This site on a Chloroflexota bacterium lipoprotein with a Yx(FWY)xxD motif posed a mixed chemical problem: aromatic rings lay among polar side chains and glycines, mostly in loops. A binder had to cover nonpolar surface while accommodating hydrogen-bonding groups.

Target sequence: MTFGKRGARAALVAATSALMLAACGGQSSGAGPTASPSSSPSGTPTATPAPSASPVVLAQVVGSMGTILVAASNGHTVYTFKSDTPGVTNCKGGCISAWPPLSVPSGSTPMGGTGVTGQLGTITRDDGSLQVTYKGLPLYFFHSDSKPGDTNGNYTGWSLVKP

Starting nanobody (VHH): EVQLVESGGGLVQPGGSLRLSCAASGFTSISGYIIGWVRRAPGKGEELVAYIDPKHDFTWYADSVKGRFTISADISKNTAYLQMNSLRVEDTAVYYCARFGGGGGGSGGFDYWGQGTLVTVSS

The two are predicted to dock like this:
């Protein structure tokens, strides 16, 4: 029989009819009338903090580079390319293997975190993906940045981004 | 003045091998840059084939050549190399050595290019 959805819902987790007061002391089955369903009480289920609209870039102090933009998803430094112009990427083809675009899902409206005051937007790349822009300029990672704090992509023609 | 000079191209049968060299001259050390090989087949755009970042000991290859081509650098000779094995007809192209770092707005982020060396793979 294929009715499981509801049965499988052992929504174990959701059965919080709470009751208020139970006691452990009794197990008793004879808990007559009780008060019991105490579910846990004090342990309010941990409310995962409600996700607010999540930023896509943050401003962070990175070593001697000062405050620069990093991607919120992984903490990695993001860069701009000197040959790009607002709304236009010139890093295409194999270039993106060295500097992968910072992408967001279709329909996203990118936002900046605390300290990020420039305008964010997107461009659509030739493969249909959306790349984040900052003050109109497309943002990229660098292939050899392996952890937050790396700024290995700061080559001639490529710049860290100040907020 | 910075120059990049390629050599080692030629005619080879399918399955053969060639080794391309990219000699840098002038006051530039290749250890401070990412050096790439870009190819252009007749009637086609540019394809980045491989690059090396000698400073970070990192290499990258396009899927079309991975496992067949090897890029390397000899810092003391200021030269990058592309060893091309198991060559196929579709590898026929002019191969350019180029340096990343686009101060001039050049396509693909390359600011200095060699003259190119022709590789023809034909039976």
């Amino acid at each position: 029989m294929t009715f499981g959805k509801r049965g499988a819902r052992a929504a174990l987790v959701a059965a919080t009819s709470a009751l208020m007061l139970a006691a452990c002391g009794g197990q008793s089955s004879g808990a007559g009338p009780t008060a019991s369903p105490s579910s846990s009480p004090s342990g309010t289920p941990t409310a995962t903090p409600a996700p607010s609209a999540s930023p896509v870039v943050l401003a962070q102090v990175v070593g001697s580079m000062g405050t620069i933009l990093v991607a919120a998803s992984n903490g990695h430094t993001v860069y701009t390319f000197k040959s790009d112009t607002p709304g236009v990427t010139n890093c295409k083809g194999g270039c993106i293997s060295a500097w992968p675009p910072l992408s967001v899902p279709s329909g996203s409206t990118p936002m900046g975190g605390t300290g990020v005051t420039g305008q964010l937007g997107t461009i659509t790349r030739d493969d249909g993906s959306l790349q984040v822009t900052y003050k109109g300029l497309p943002l990229y990672f660098f292939h050899s940045d392996s952890k937050p704090g790396d700024t290995n992509g700061n080559y001639t023609g490529w710049s860290l981004v100040k907020p | 003045e910075v120059q990049l000079v390629e050599s080692g191209g030629g005619l080879v049968q399918p399955g053969g091998s060639l080794r391309l060299s990219c000699a840098a001259s002038g006051f530039t050390s290749i250890s401070g840059y990412i050096i790439g090989w870009v190819r252009r087949a007749p009637g086609k755009g540019e394809e980045l084939v491989a690059y090396i970042d000698p400073k970070h000991d990192f290499t990258w290859y396009a899927d079309s050549v991975k496992g067949r081509f090897t890029i390397s650098a000899d810092i003391s000779k200021n030269t990058a190399y592309l060893q091309m094995n198991s060559l196929r007809v579709e590898d026929t192209a002019v191969y350019y050595c180029a340096r990343f770092g686009g101060g001039g707005g050049g396509s693909g982020g390359f600011d200095y290019w060699g003259q190119g060396t022709l590789v023809t793979v034909s039976s």

All structures and binding outcomes here were computed, not measured. Numbering is sequential along each chain and follows no antibody scheme. Each candidate carried one replacement in the working design, the best nanobody up to that point.

## Leucine at 58

With leucine in place of Phe58, in CDR2, the candidate was predicted to bind less tightly than the starting design. Phenylalanine had rested against target His143, whereas the leucine variant could not be placed reliably. The flat ring probably suited the histidine better.

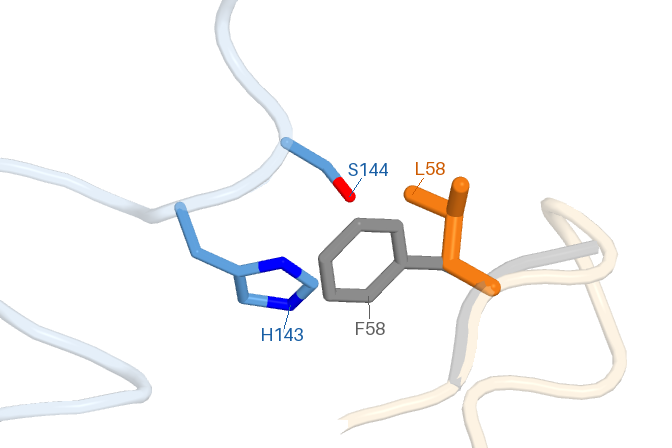
Leucine in place of Phe58, overlaid on the earlier pose, with the old side chain gray, the new orange, and target His143 and Ser144 blue. Only one of the repeated predictions is pictured each time, with dashes for its possible hydrogen bonds; only those that persist from model to model count as bonds in the text.

## Alanine at 102

The modeled complex suggested that alanine in place of Gly102 left binding about the same. This CDR3 glycine had only grazed target Phe81, Lys82, Ser83, Thr156 and Gly157. Alanine merely brushed Lys82, Thr156 and Gly157, and was not kept.

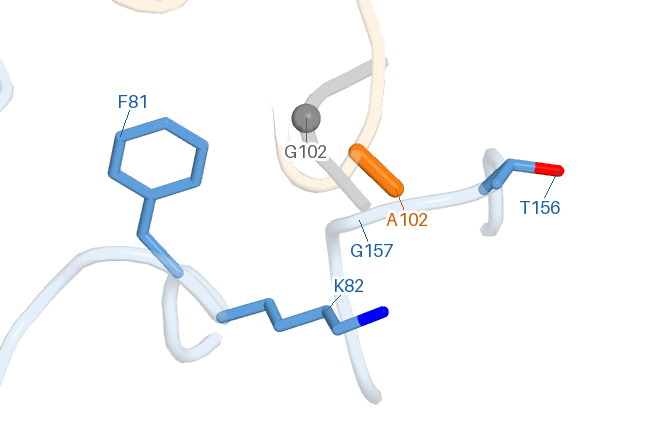
Alanine in place of Gly102, near target Phe81, Lys82, Thr156 and Gly157.

## Valine at 34

Valine in place of Ile34 seemed to hurt predicted binding. The CDR1 isoleucine had packed against target Phe142 and Tyr155, and valine yielded no dependable pose. Being one carbon shorter, it may have reached those rings poorly.

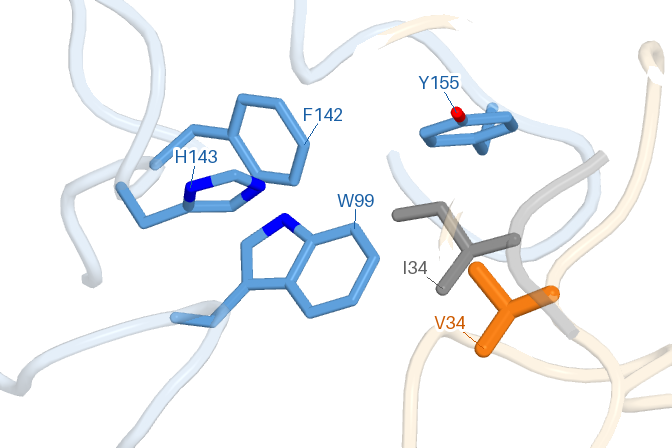
Valine in place of Ile34, with target Trp99, Phe142, His143 and Tyr155.

## Phenylalanine at 51

The complex with phenylalanine in place of Tyr51 was computed to be looser than the working design's. The CDR2 tyrosine had lain against target Ala98 and His143. Its hydroxyl apparently mattered, but the variant's pose was too uncertain to show why.

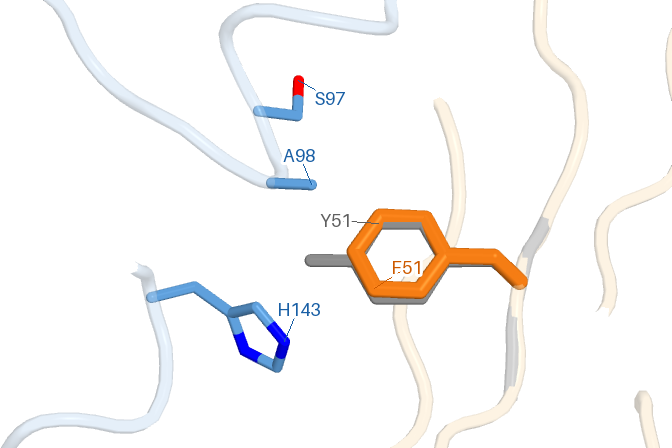
Phenylalanine in place of Tyr51, overlaid on the earlier pose, with target Ser97, Ala98 and His143.

## Tryptophan at 109

Modeling suggested that tryptophan in place of Gly109 tightened binding greatly, and this candidate became the working design. Where the CDR3 glycine had hardly reached target Phe81, the indole packed against both Phe81 and Cys95, probably covering nonpolar surface that had gone unused.

The nanobody also shifted. The backbones of its Gly103 and Gly108 gained hydrogen bonds to target Ser83, while its framework Leu48 left target Gly94.

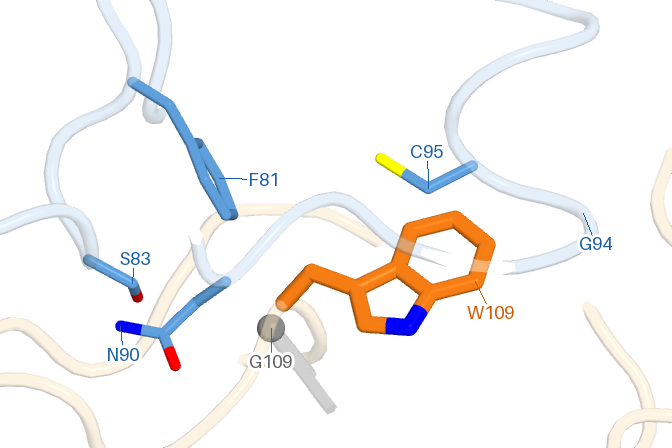
Tryptophan in place of Gly109, with the old binder overlaid on the new pose, beside target Phe81, Ser83 and Cys95.

## Phenylalanine at 56

Phenylalanine in place of His56 seemed to help binding in the model and was carried forward. The CDR2 histidine had packed against target Phe142, Ser144, Asn152 and Tyr155, hydrogen bonding to the last. In a shifted pose, phenylalanine kept the first three and exchanged Tyr155 for target His143, which binder Asp53 now also touched. Packing by a less polar ring apparently outweighed the lost bond.

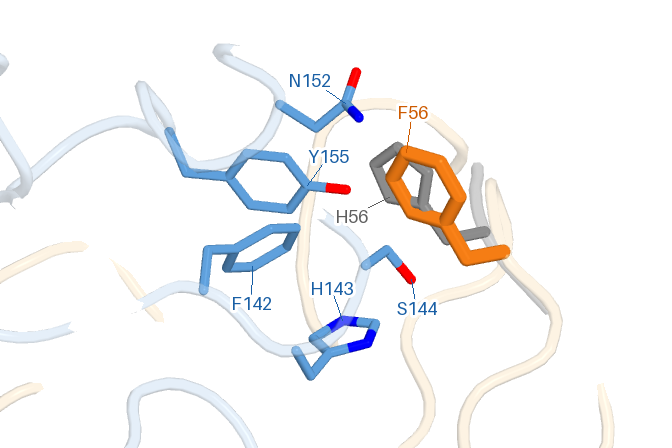
Phenylalanine in place of His56, among target Phe142, His143, Ser144, Asn152 and Tyr155.

## Glutamine at 58

With glutamine in place of Phe58, the candidate was predicted to bind far less tightly than the working design. The ring had spanned target Ser97, Ala98 and His143, but the flexible, polar glutamine retained only His143. Binder Tyr51 gained a hydrogen bond to target Ser97, and binder Phe56 reached target Tyr155, evidently without making up the loss.

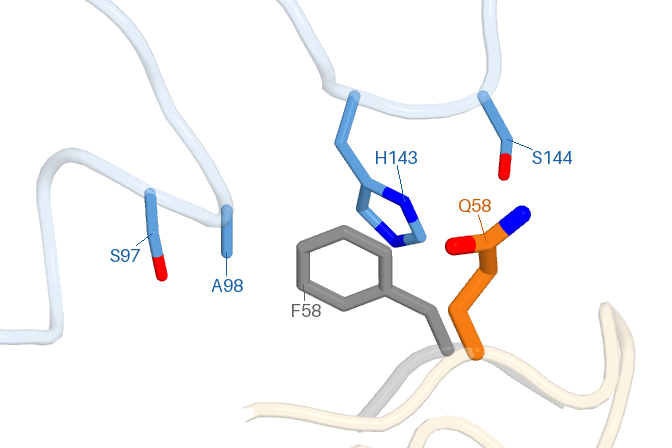
Glutamine in place of Phe58, with target Ser97, Ala98, His143 and Ser144.

## Arginine at 31

The model indicated that arginine in place of Ser31 scarcely changed binding, so serine stayed. Both residues only skimmed target Tyr155, suggesting that this CDR1 position was too peripheral for added length or charge to count.

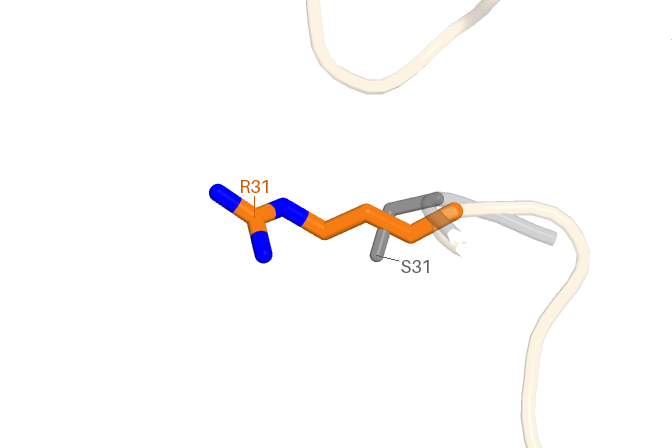
Arginine in place of Ser31, with no target residue near enough to draw.

## Leucine at 106

Leucine in place of Gly106 appeared to help predicted binding and joined the working design. The glycine backbone had hydrogen bonded to target Asn90, whereas leucine made no lasting target contact. As the pose moved, binder Trp109 gained a hydrogen bond to the Asn90 backbone and packing against target Lys92. The benefit may therefore have been indirect, with a less flexible CDR3 seating the tryptophan better.

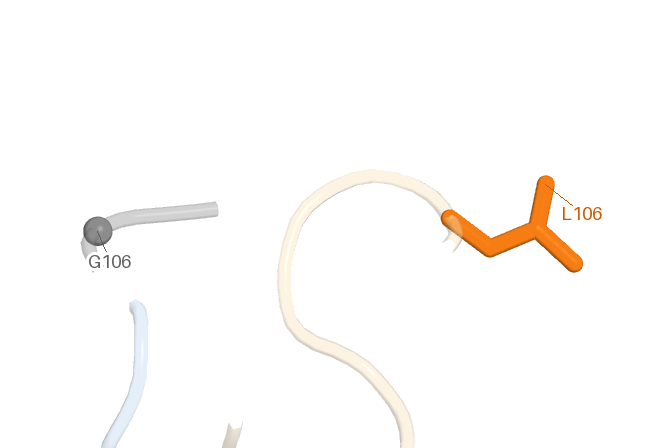
Leucine in place of Gly106, with the old binder overlaid on the new pose and no target residue near enough to draw.

## Tryptophan at 56

The complex with tryptophan in place of Phe56 was computed to be about as tight as the working design's. Despite a shift in pose, both rings met target Phe142, His143, Ser144 and Asn152. The larger ring found no new partner, and phenylalanine remained.

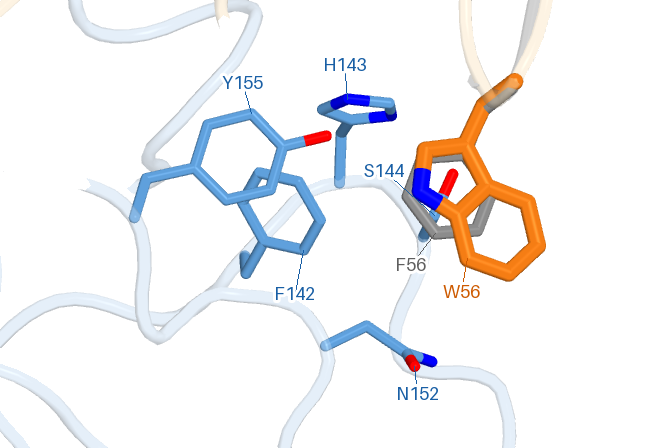
Tryptophan in place of Phe56, with the old binder overlaid on the new pose, beside target Phe142, His143, Ser144 and Asn152.

## Glutamine at 107

The modeled complex suggested that glutamine in place of Ser107 made little difference to binding, and it was not adopted. The CDR3 serine had made glancing contact with target Ser83 and Asn90. The pose shifted, but the longer side chain only grazed Asn90.

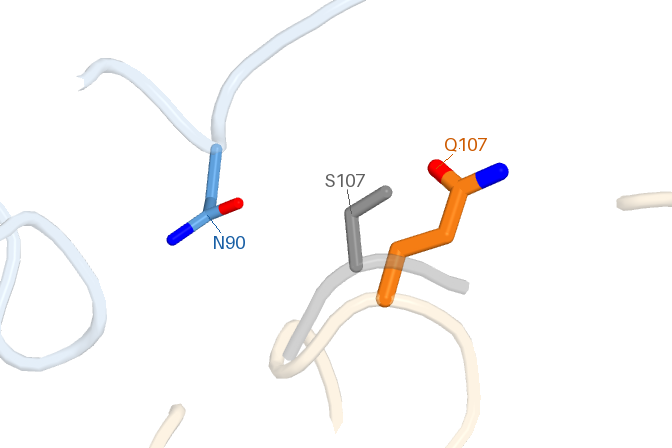
Glutamine in place of Ser107, near target Asn90.

## Glycine at 107

Glycine in place of Ser107 seemed not to matter for predicted binding, and serine was retained. The pose moved, and of the faint contacts with target Ser83 and Asn90, only the latter survived. Together with the glutamine result, this implied that the side chain contributed little.

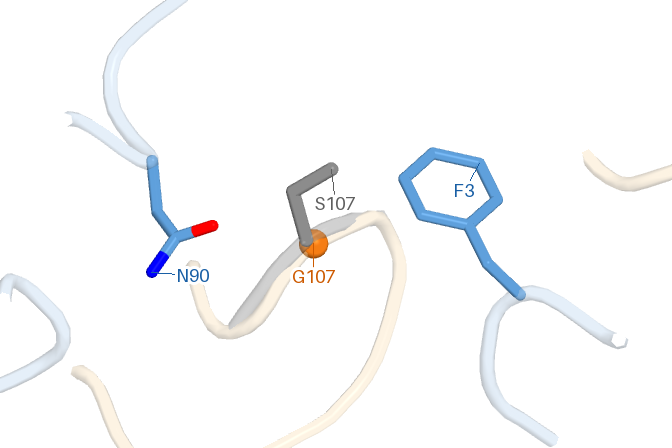
Glycine in place of Ser107, with target Phe3 and Asn90.

## Valine at 53

With valine in place of Asp53, the candidate was predicted to bind far less tightly than the working design. The CDR2 aspartate had packed against and hydrogen bonded to target His143 and Tyr155. Valine, whose side chain cannot form such bonds, kept only packing against Tyr155.

In the altered pose, binder Phe56 traded target His143 for Tyr155, binder Trp60 hydrogen bonded to target Ser97, and binder Phe100 met target Phe81. These gains apparently could not replace the carboxylate.

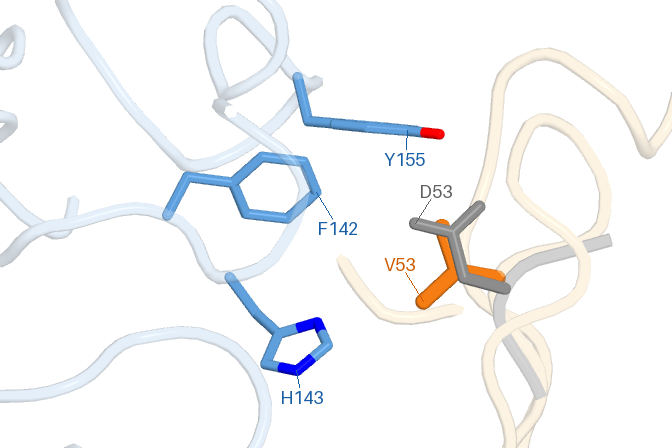
Valine in place of Asp53, with target Phe142, His143 and Tyr155.

## Leucine at 102

Modeling suggested that leucine in place of Gly102 loosened binding. Glycine had lightly touched target Phe81, Lys82 and Ser83, while leucine packed against Lys82 and Gly157. The pose shifted, bringing binder Ile34 onto target Trp99 but breaking the backbone hydrogen bond from binder Gly103 to target Ser83. Since alanine had been tolerated, leucine's bulk probably displaced the loop.

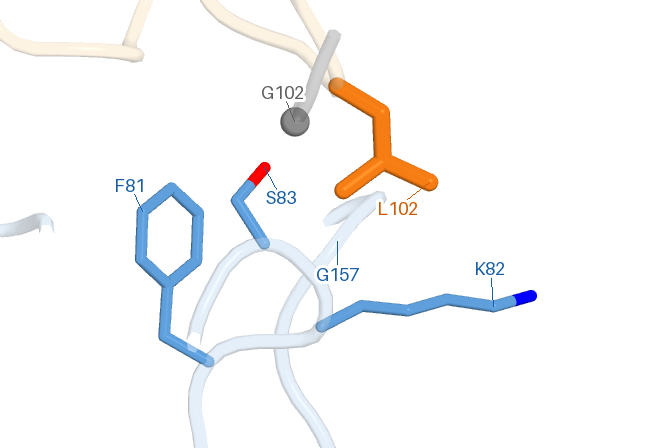
Leucine in place of Gly102, with target Phe81, Lys82, Ser83 and Gly157.

## Arginine at 109

Arginine in place of Trp109 seemed to hurt computed binding. Tryptophan had covered target Phe81, Lys92, Gly94 and Cys95 and hydrogen bonded to the Asn90 backbone. In a shifted pose, arginine packed against only Phe81 and Cys95 and bonded to the Lys92 backbone instead. Its narrower, charged side chain probably covered this patch less well.

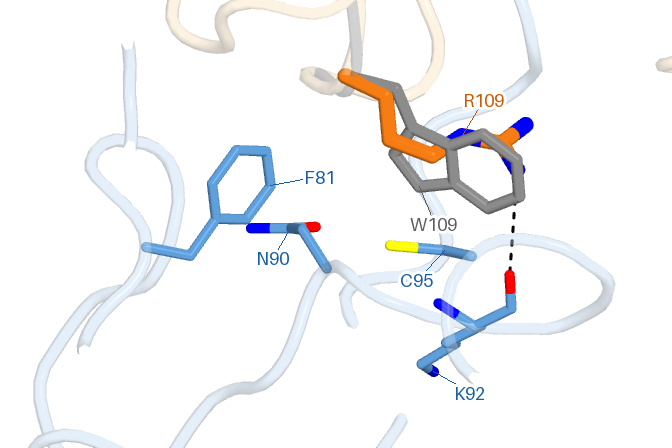
Arginine in place of Trp109, with the old binder overlaid on the new pose, beside target Phe81, Asn90, Lys92 and Cys95.

## Glutamine at 58, with Leu106

The complex with glutamine in place of Phe58, now alongside binder Leu106, was again predicted to be far looser than the working design's. Glutamine kept target His143 but lost Ser97 and Ala98, and binder Phe56 slipped off His143 as the pose moved. The repeat supported a bridging role for the ring at 58.

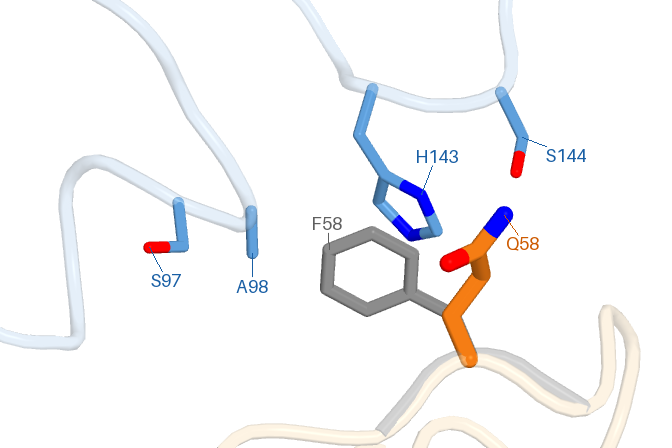
Glutamine in place of Phe58, near target Ser97, Ala98, His143 and Ser144.

## Arginine at 53

The model indicated that arginine in place of Asp53 loosened binding greatly. Aspartate had hydrogen bonded to target His143 and Tyr155, whereas arginine gave no trustworthy pose. Taken with valine, this suggested a need for a short hydrogen-bond acceptor.

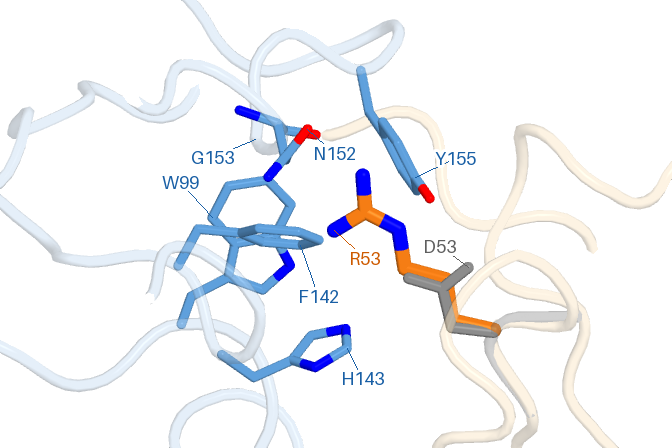
Arginine in place of Asp53, overlaid on the earlier pose, with target Trp99, Phe142, His143 and Tyr155.

## What the predictions favored

The best design combined tryptophan in place of Gly109, phenylalanine in place of His56 and leucine in place of Gly106. Its interface was modeled confidently, and it was predicted to bind far better than the starting nanobody.

Final sequence: EVQLVESGGGLVQPGGSLRLSCAASGFTSISGYIIGWVRRAPGKGEELVAYIDPKFDFTWYADSVKGRFTISADISKNTAYLQMNSLRVEDTAVYYCARFGGGGGLSGWFDYWGQGTLVTVSS

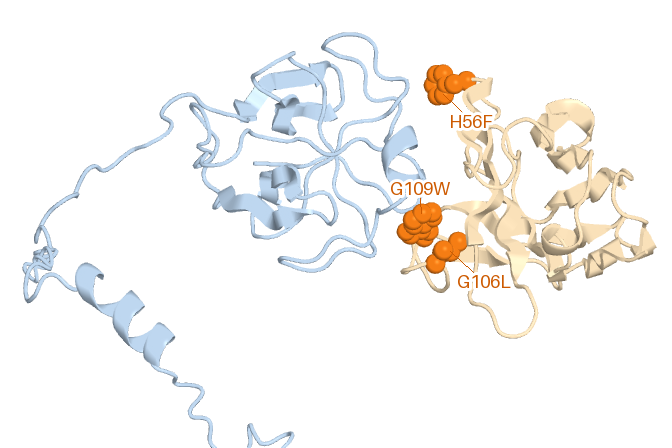
The whole final complex, with the target pale blue, the binder pale orange and the replaced side chains as orange spheres.

In CDR2, the predictions favored aspartate at 53, bonding to target His143 and Tyr155, surrounded by aromatic rings. These were phenylalanine or tryptophan at 56, phenylalanine at 58 bridging target Ser97, Ala98 and His143, and tyrosine at 51, which in the final model hydrogen bonded to the backbones of target Gly94 and Ala98. In CDR1, isoleucine at 34 suited target Tyr155.

In CDR3, they favored tryptophan at 109 over target Phe81 and Cys95, leucine at 106, and a small residue at 102 that left the loop backbone free to bond to target Ser83. The replacements tried at 31 and 107 made little difference. The changes to avoid, by these predictions, were losing the carboxylate at 53, the hydroxyl at 51 or the rings at 58 and 109, shortening residue 34, and crowding position 102.